# Mutating a nanobody against a Methanoregula protein

The target was a putative transcriptional regulator from Methanoregula.

Target sequence: MIEKTIHLFTDKEEEFINLLVRIGTKQTIAKTLVLFARLKTATSYDIEHGADLRQPEVSVAVKYLERKGWIENRESVTPNKGRPIKIWTLKVPFKNILDAISREKQGELKARIEMIGKVRNFA

Starting nanobody, numbered sequentially rather than by an antibody scheme: QVQLQESGGGLVQPGGSLRLSCAASGFTEAIKTMGWFRQAPGKEREFVAASRLFDGSTNYADSVKGRFTISTDNAKNTVYLQMNSLNSGDTAVYYCAALVFLYHNLGRPELYDYWGQGTQVTVSS

In silico complex, binder last:
């Protein structure tokens, strides 16, 4: 089935995605996270078309988010599709995910500042 | 699994109004779009209106634009169809439908994943 990409993100959401990327979050992850904040649930199709990602990128993104414990798989059977489909949903509140990202990025910055200090004090 | 239940159908005079409701239950978090289709005797099921739940954007069939209004109450997982200025061409069984995927074209009935049992709307008989 050939479907056009849905232009999902608002200007504010695009700005937020860009901010996440600027602080070190991979763009595919940032787009996928904001999609879940908007939709609460998503299939691989939703992520591909709503976040404008290719399926290999989608696969990598969902595996990463699952490993972080931020999303979980919920299978659903649609009467007209035959096979169960995978539907991912947020496992924790989105705010908690943002807090986790913030702590991780602050820790990375602190470590870099400490390393710079060691460089300065070498002599 | 999602279940859809329509209500609000009935008999109405030409020029009259009717409001249909559709309540969704089950795994409603998966629903991306809710819509209305209708089927008159001897005809194929045709698109009437749809609304995407995440932003409230709407699509209408040309034959109902300006007369019908789709709306949603996300807290109740309910979609409504306000039908005004009804005429005999609007007589049909009206079906509520739900999509669990994000599709651009909402007017294709084969894409919809869940369907209600339908509610009869009859204009002047």
């Amino acid at each position: 089935m050939i479907e056009k990409t849905i232009h999902l993100f608002t200007d504010k959401e695009e700005e937020f995605i860009n901010l996440l990327v600027r602080i070190g979050t991979k763009q595919t992850i940032a787009k996928t996270l904001v999609l879940f904040a908007r939709l609460k649930t998503a299939t691989s199709y939703d992520i591909e078309h709503g976040a404008d990602l290719r399926q290999p990128e989608v696969s990598v993104a969902v595996k990463y988010l699952e490993r972080k414990g931020w999303i979980e798989n919920r299978e659903s059977v649609t009467p007209n599709k035959g096979r169960p489909i995978k539907i991912w949903t947020l496992k924790v509140p989105f705010k908690n995910i943002l807090d986790a990202i913030s702590r991780e990025k602050q820790g990375e910055l602190k470590a870099r500042i400490e390393m710079i200090g060691k460089v300065r004090n070498f002599a | 699994q999602v279940q859809l239940q329509e209500s609000g159908g009935g008999l109405v005079q030409p020029g009259g109004s009717l409001r249909l409701s559709c309540a969704a239950s089950g795994f409603t978090e998966a629903i991306k779009t809710m819509g209305w289709f209708r089927q008159a005797p001897g005809k194929e099921r045709e698109f009437v209106a749809a609304s995407r739940l995440f932003d409230g954007s709407t699509n209408y069939a040309d034959s109902v634009k300006g007369r019908f209004t789709i709306s949603t109450d996300n807290a109740k997982n309910t979609v409504y169809l306000q039908m005004n200025s009804l005429n005999s061409g609007d007589t049909a069984v009206y079906y509520c439908a739900a999509l669990v995927f994000l599709y651009h074209n909402l007017g294709r009935p084969e894409l919809y994943d869940y369907w209600g049992q339908g509610t009869q709307v009859t204009v002047s008989s």

All structures and binding effects here were computed, not measured.

1. With A30F+Y103G, the binder was predicted to bind far less strongly than the starting design, the first incumbent. Ala30 in CDR1 had rested on the target's Ile87, and Tyr103 in CDR3 on its Met1 and Tyr45. The mutant could not be placed reliably, so crowding by phenylalanine and loss of the tyrosine ring were both possible causes.

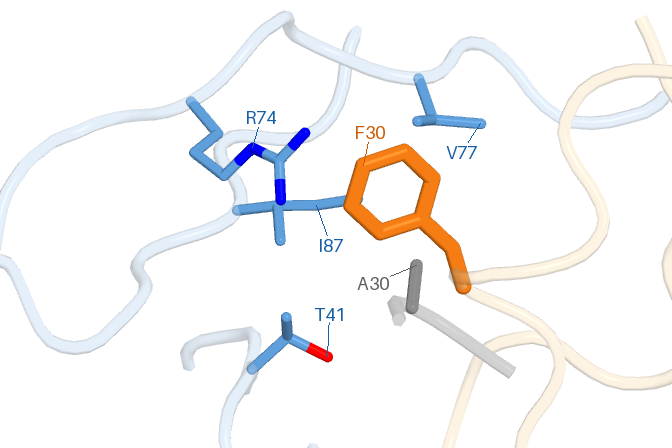
A30F near the target's Thr41, Arg74, Val77 and Ile87, with the old side chain gray, the new one orange and target residues blue. Dashes in these pictures mark polar contacts in a single prediction; the discussion ignores those that don't recur across predictions.

2. L102Y+L111D, both in CDR3, yielded a much weaker predicted grip than the incumbent's. Leu102 had lain against the target's Asp46 and made a backbone hydrogen bond to it, whereas Leu111 had no stable contact. No dependable pose emerged, but tyrosine may have been too bulky at 102.

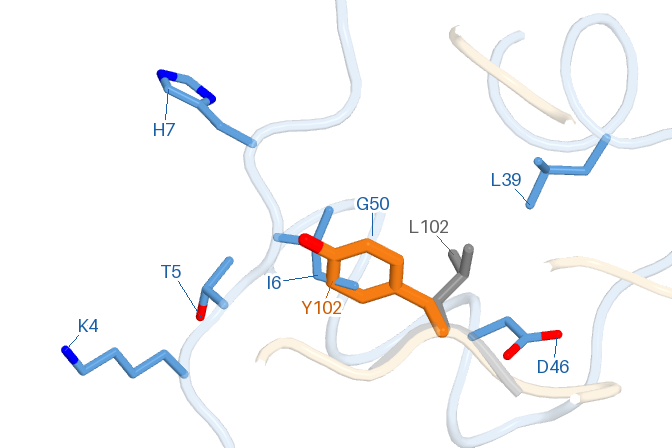
L102Y, overlaid on the incumbent's pose, near the target's Ile6, Leu39 and Asp46.

3. Given F54L+F101Y, the mutant was expected to fall far short of the incumbent. Phe54 in CDR2 had covered the target's Leu8, Arg38 and Leu39, and Phe101 in CDR3 its Thr43, Tyr45 and Ile85. Shrinking one side chain and adding a hydroxyl to the other could have disturbed either patch; the mutant's placement was uncertain.

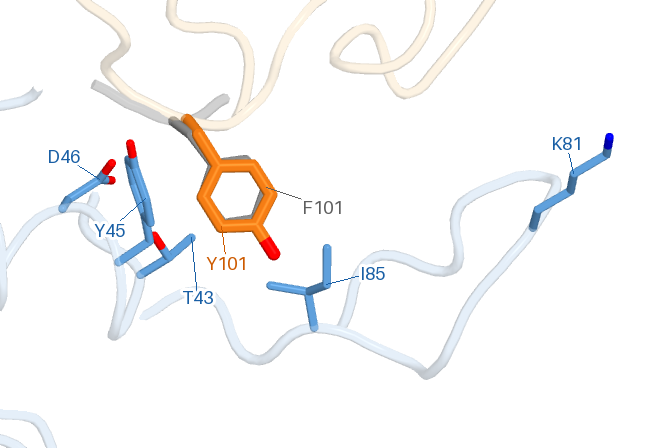
F101Y near the target's Thr43, Tyr45 and Ile85.

4. F101W+L102Y+Y114R was a large predicted loss for binding. It enlarged neighbouring CDR3 residues facing the target's Thr43, Tyr45 and Asp46, and charged a position that had only grazed its Val77 and Thr78. Crowding was plausible, though no trustworthy pose confirmed it.

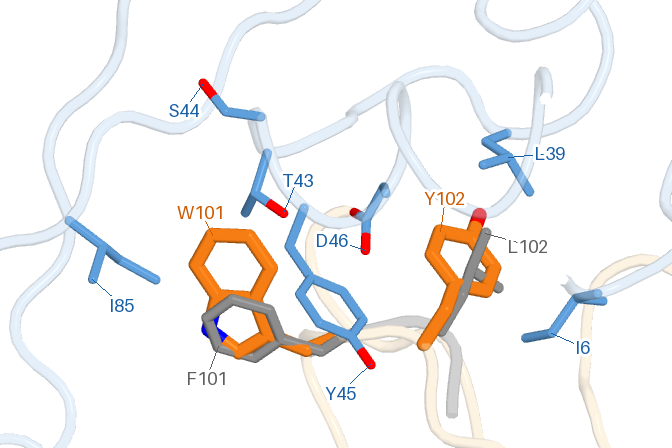
F101W+L102Y, overlaid on the incumbent's pose, near the target's Thr43, Tyr45 and Asp46.

5. The H104R+D113P mutant engaged the target more strongly in the model and became the incumbent. Both CDR3 positions had been marginal. Now Arg104 lay against the target's Tyr45, and Pro113 against its Val77 and Pro79, nonpolar partners probably better suited to proline than aspartate. The pose shifted, bringing binder Val100 onto target Ile87 and binder Tyr103 onto target Ile6 and Asp46. That new packing apparently outweighed losses that included binder Lys32's salt bridge with Asp46.

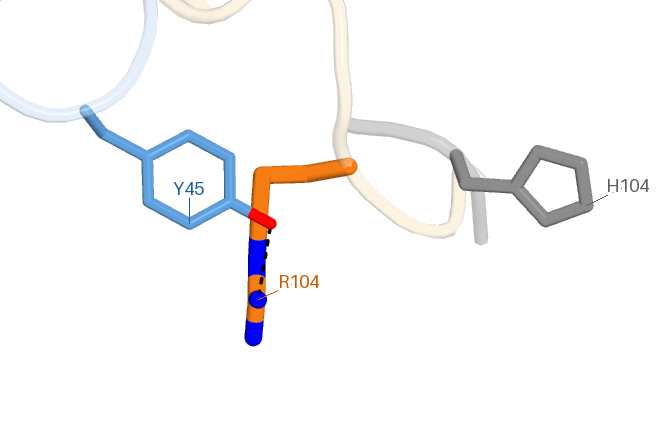
H104R beside the target's Tyr45, with the two designs superimposed.

6. Once Y103L+P113A was in the sequence, predicted affinity was lower. Tyr103 had spanned the target's Ile6, Leu8, Tyr45, Asp46, His49 and Gly50, while leucine reached only Tyr45. Ala113 kept target Val77 but lost Pro79, and binder Arg104 left Tyr45. Binder Lys32 regained its salt bridge, which apparently could not offset the reduced packing.

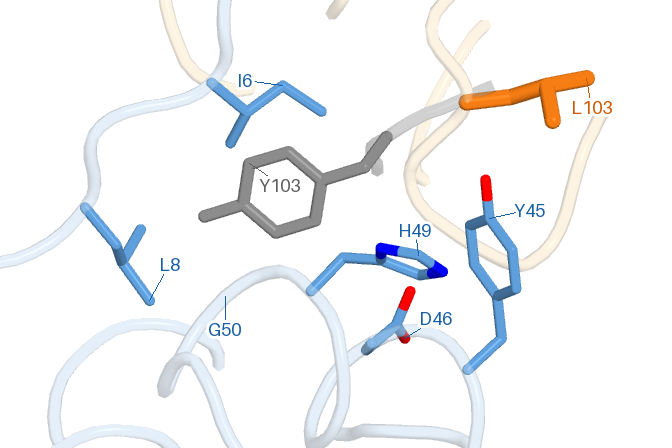
Y103L among the target's Ile6, Leu8, Tyr45, Asp46, His49 and Gly50.

7. With F27E+A30H in CDR1, the binder was predicted to bind far less strongly. Phe27 had nestled among the target's Thr41, Arg74, Glu75 and Ile87, with binder Ala30 also on Ile87. The mutant found no convincing pose, perhaps because polar replacements suited that isoleucine poorly.

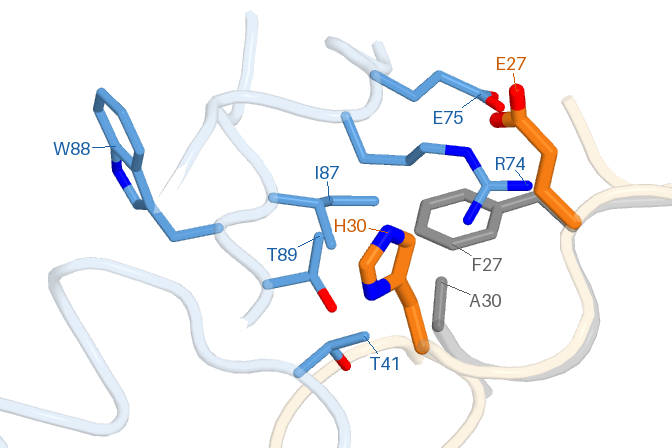
F27E+A30H, overlaid on the incumbent's pose, near the target's Arg74, Glu75 and Ile87.

8. V100R+Y103H, both in CDR3, yielded a far looser predicted grip than the incumbent's. A long, charged side chain replaced the valine on target Ile87, and a smaller, more polar ring replaced the tyrosine beside target Tyr45. Either could have spoiled the packing, but the resulting complex was too uncertain to tell.

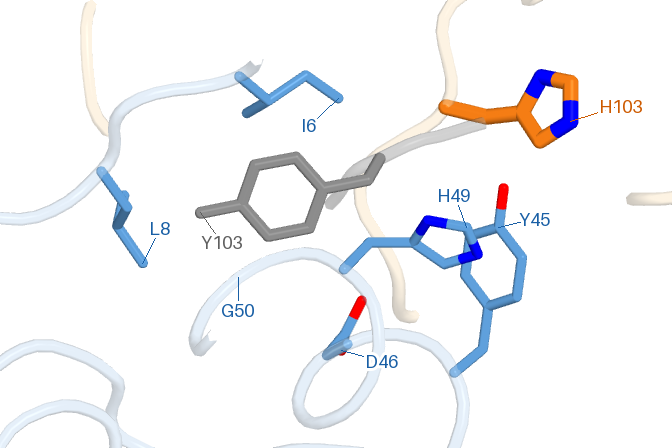
Y103H, overlaid on the incumbent's pose, near the target's Ile6, Tyr45 and His49.

9. Given F101S+Y103F+N105P, the mutant was expected to surpass the incumbent, and replaced it. Ser101 traded packing on the target's Thr43, Tyr45 and Ile85 for a hydrogen bond to Thr43. Phe103 retained most of tyrosine's contacts, suggesting that the ring mattered more than the hydroxyl. Pro105 only brushed target Glu3 but may have stiffened CDR3. Their separate contributions remained unknown.

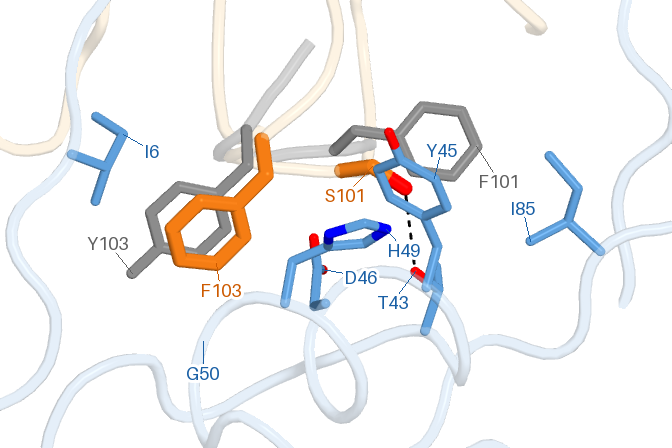
F101S+Y103F near the target's Thr43, Tyr45, Asp46 and His49.

10. P109K+L111D was a predicted gain for binding and was carried forward. CDR3 position 109 still lacked a lasting contact, and 111 still only skimmed target Pro79, so their contacts did not explain the result. Elsewhere, binder Phe103 gained a backbone hydrogen bond to target Asp46. The success of L111D here cast more suspicion on L102Y in mutant 2.

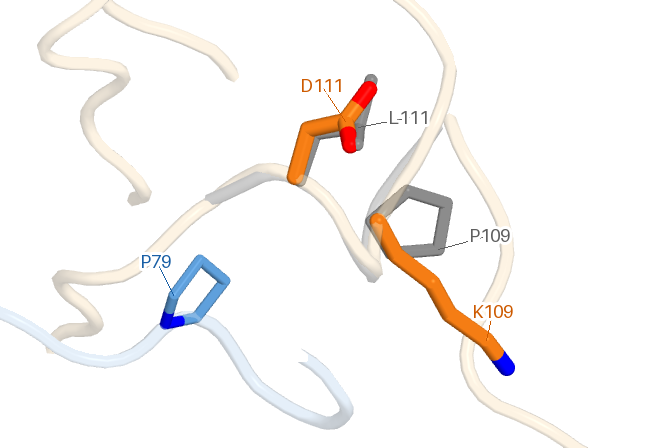
P109K+L111D, shown with the target's Pro79.

11. The R52G+V100L mutant engaged the target far less strongly than the incumbent in the model. Glycine removed CDR2's salt bridge with target Glu3 and Arg52's packing on target Ile6. Leu100 added target Val77 to its Ile87 contact, but binder Lys32 and Phe103 lost hydrogen bonds. New contacts elsewhere apparently could not replace these anchors.

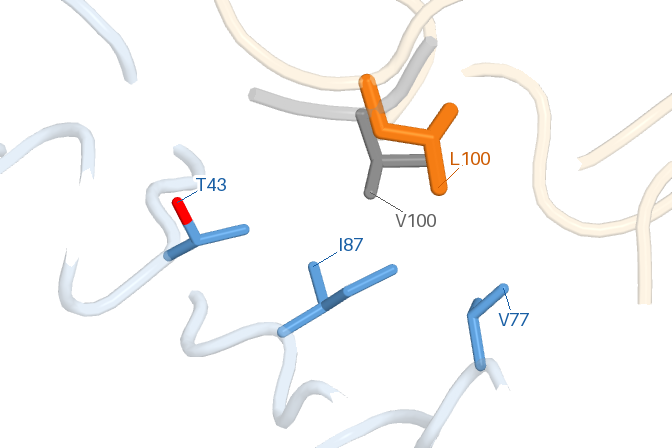
V100L near the target's Thr43, Val77 and Ile87.

12. Once R52N+F103N was introduced, predicted affinity fell. Asn52 hydrogen-bonded to target Glu3 but could not form a salt bridge. Asn103 touched target Thr5 and made a backbone hydrogen bond to target Tyr45, yet gave up the ring's broad packing. Small polar groups seemed poor substitutes for charge and aromatic surface.

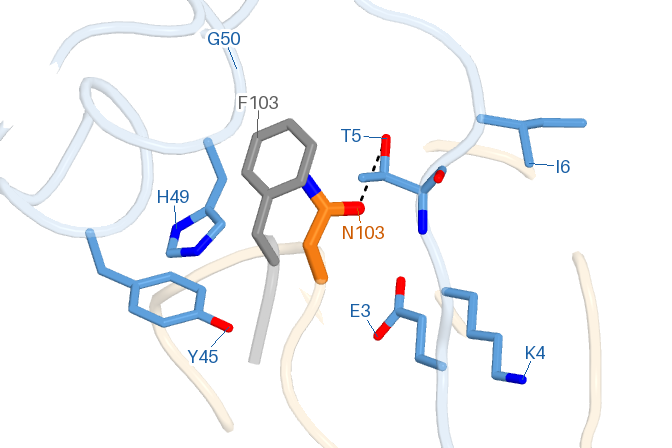
F103N near the target's Thr5, Ile6, Tyr45 and His49.

13. With F27L+F54I, the binder was predicted to bind less strongly. Leu27 kept the target's Arg74 and Glu75 but missed Ile87. Where Phe54 had covered the target's Ile6, Leu8, Arg38 and Leu39, isoleucine scarcely reached Leu39. Hydrophobicity without a ring's reach seemed insufficient, despite a new salt bridge between binder Glu29 and target Arg74.

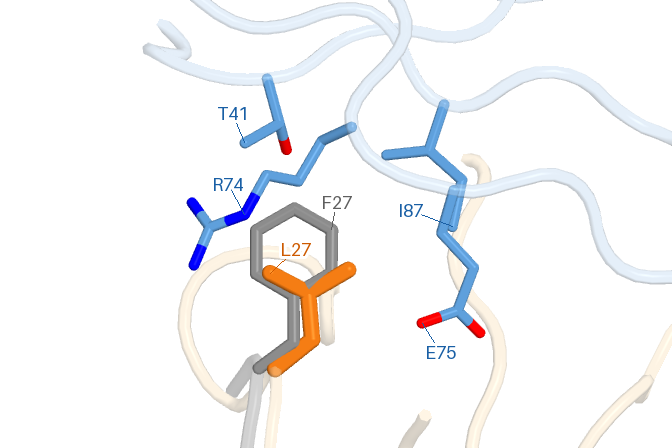
F27L near the target's Arg74, Glu75 and Ile87.

14. A30V+D55S+F103L yielded a much weaker predicted grip than the incumbent's. Val30 stayed on target Ile87, but binder Phe27 lost that contact, perhaps nudged aside. Ser55 in CDR2 dropped a faint contact with target Ile6, and Leu103 lost the target's Asp46 and Gly50. Binder Arg52 and Phe54 also shed packing, suggesting a widespread loosening.

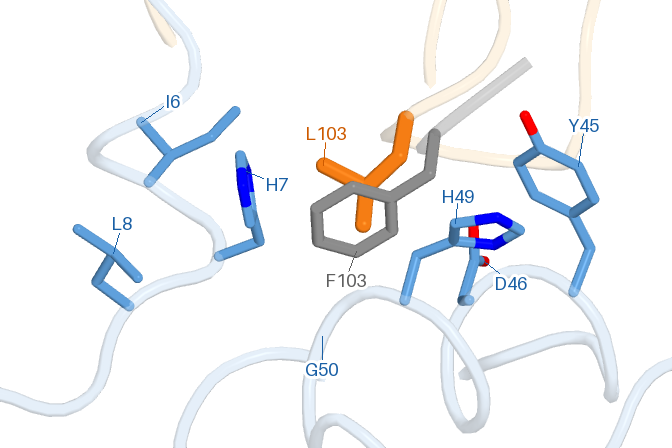
F103L near the target's Ile6, Tyr45, Asp46, His49 and Gly50.

15. Given N59R+P113A, the mutant was expected to outdo the incumbent, and took its place. Asn59 in CDR2 had hardly touched the target's Met1 and Glu3, whereas arginine formed a salt bridge with Glu3. Binder Arg52 gained a hydrogen bond to the backbone of target Lys4. These bonds probably drove the gain, since Ala113 lost target Pro79 and kept only Val77. This also made Y103L the likelier liability in mutant 6.

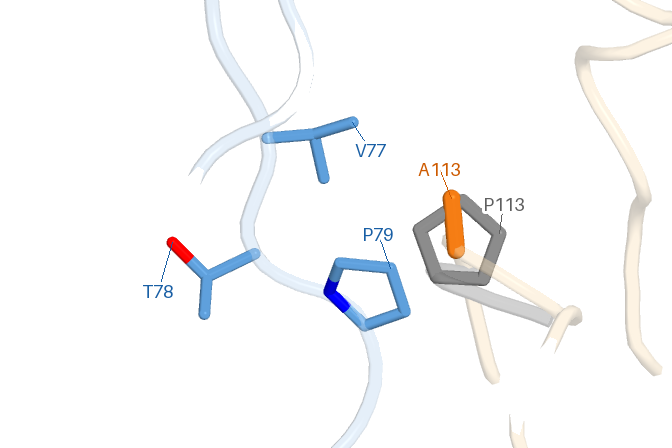
P113A near the target's Val77, Thr78 and Pro79.

16. S101R+L102T+Y112F was a large predicted loss for binding. Arg101 exchanged serine's hydrogen bond for packing on the target's Thr43, Tyr45 and Ile85. Thr102 added a hydrogen bond to target Asp46 but left its Ile6 and Leu39, from the first of which binder Phe54 also withdrew, along with target Leu8. Position 112 remained peripheral. Lost hydrophobic packing was a plausible cause.

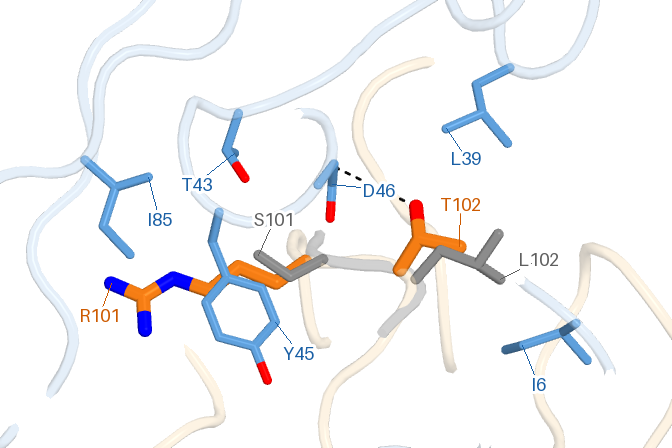
S101R+L102T near the target's Ile6, Leu39, Thr43, Tyr45 and Asp46.

Mutant 15 was the best overall, with a confidently modelled interface and far stronger predicted binding than the start. It carried N59R+F101S+Y103F+H104R+N105P+P109K+L111D+D113A.

Final sequence: QVQLQESGGGLVQPGGSLRLSCAASGFTEAIKTMGWFRQAPGKEREFVAASRLFDGSTRYADSVKGRFTISTDNAKNTVYLQMNSLNSGDTAVYYCAALVSLFRPLGRKEDYAYWGQGTQVTVSS

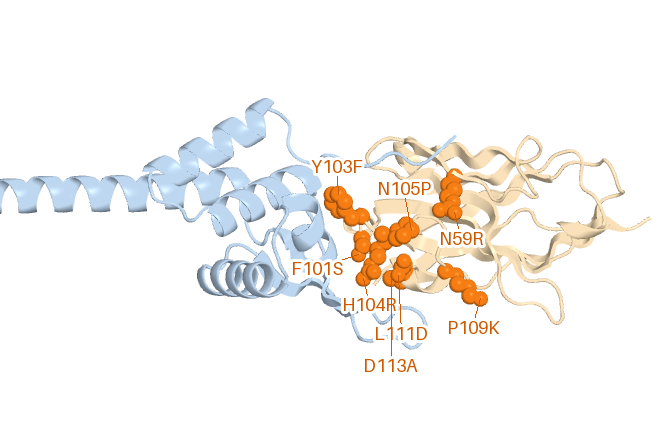
The final complex, with the target pale blue, the binder pale orange and side chains differing from the start as orange spheres.

Although no mutation was tested alone, the predictions favored aromatic rings at binder position 103, against the target's Ile6, Tyr45, Asp46, His49 and Gly50; at 54, against its Ile6, Leu8, Arg38 and Leu39; and at 27, against its Arg74, Glu75 and Ile87. They favored compact binder Ala30 and Val100 on target Ile87, Leu102 on target Ile6 and Leu39, and a small hydrogen-bonding Ser101 at target Thr43. Arginines suited binder positions 52 and 59, near the target's Glu3 and Lys4, and 104, on its Tyr45. Binder Lys32 hydrogen-bonded to the target's Leu39 and Thr41, while proline or alanine at 113 covered its Val77.

The predictions disfavored combinations that replaced those rings with smaller or polar side chains, removed Arg52 or Leu102, or enlarged positions 30, 100 or 101.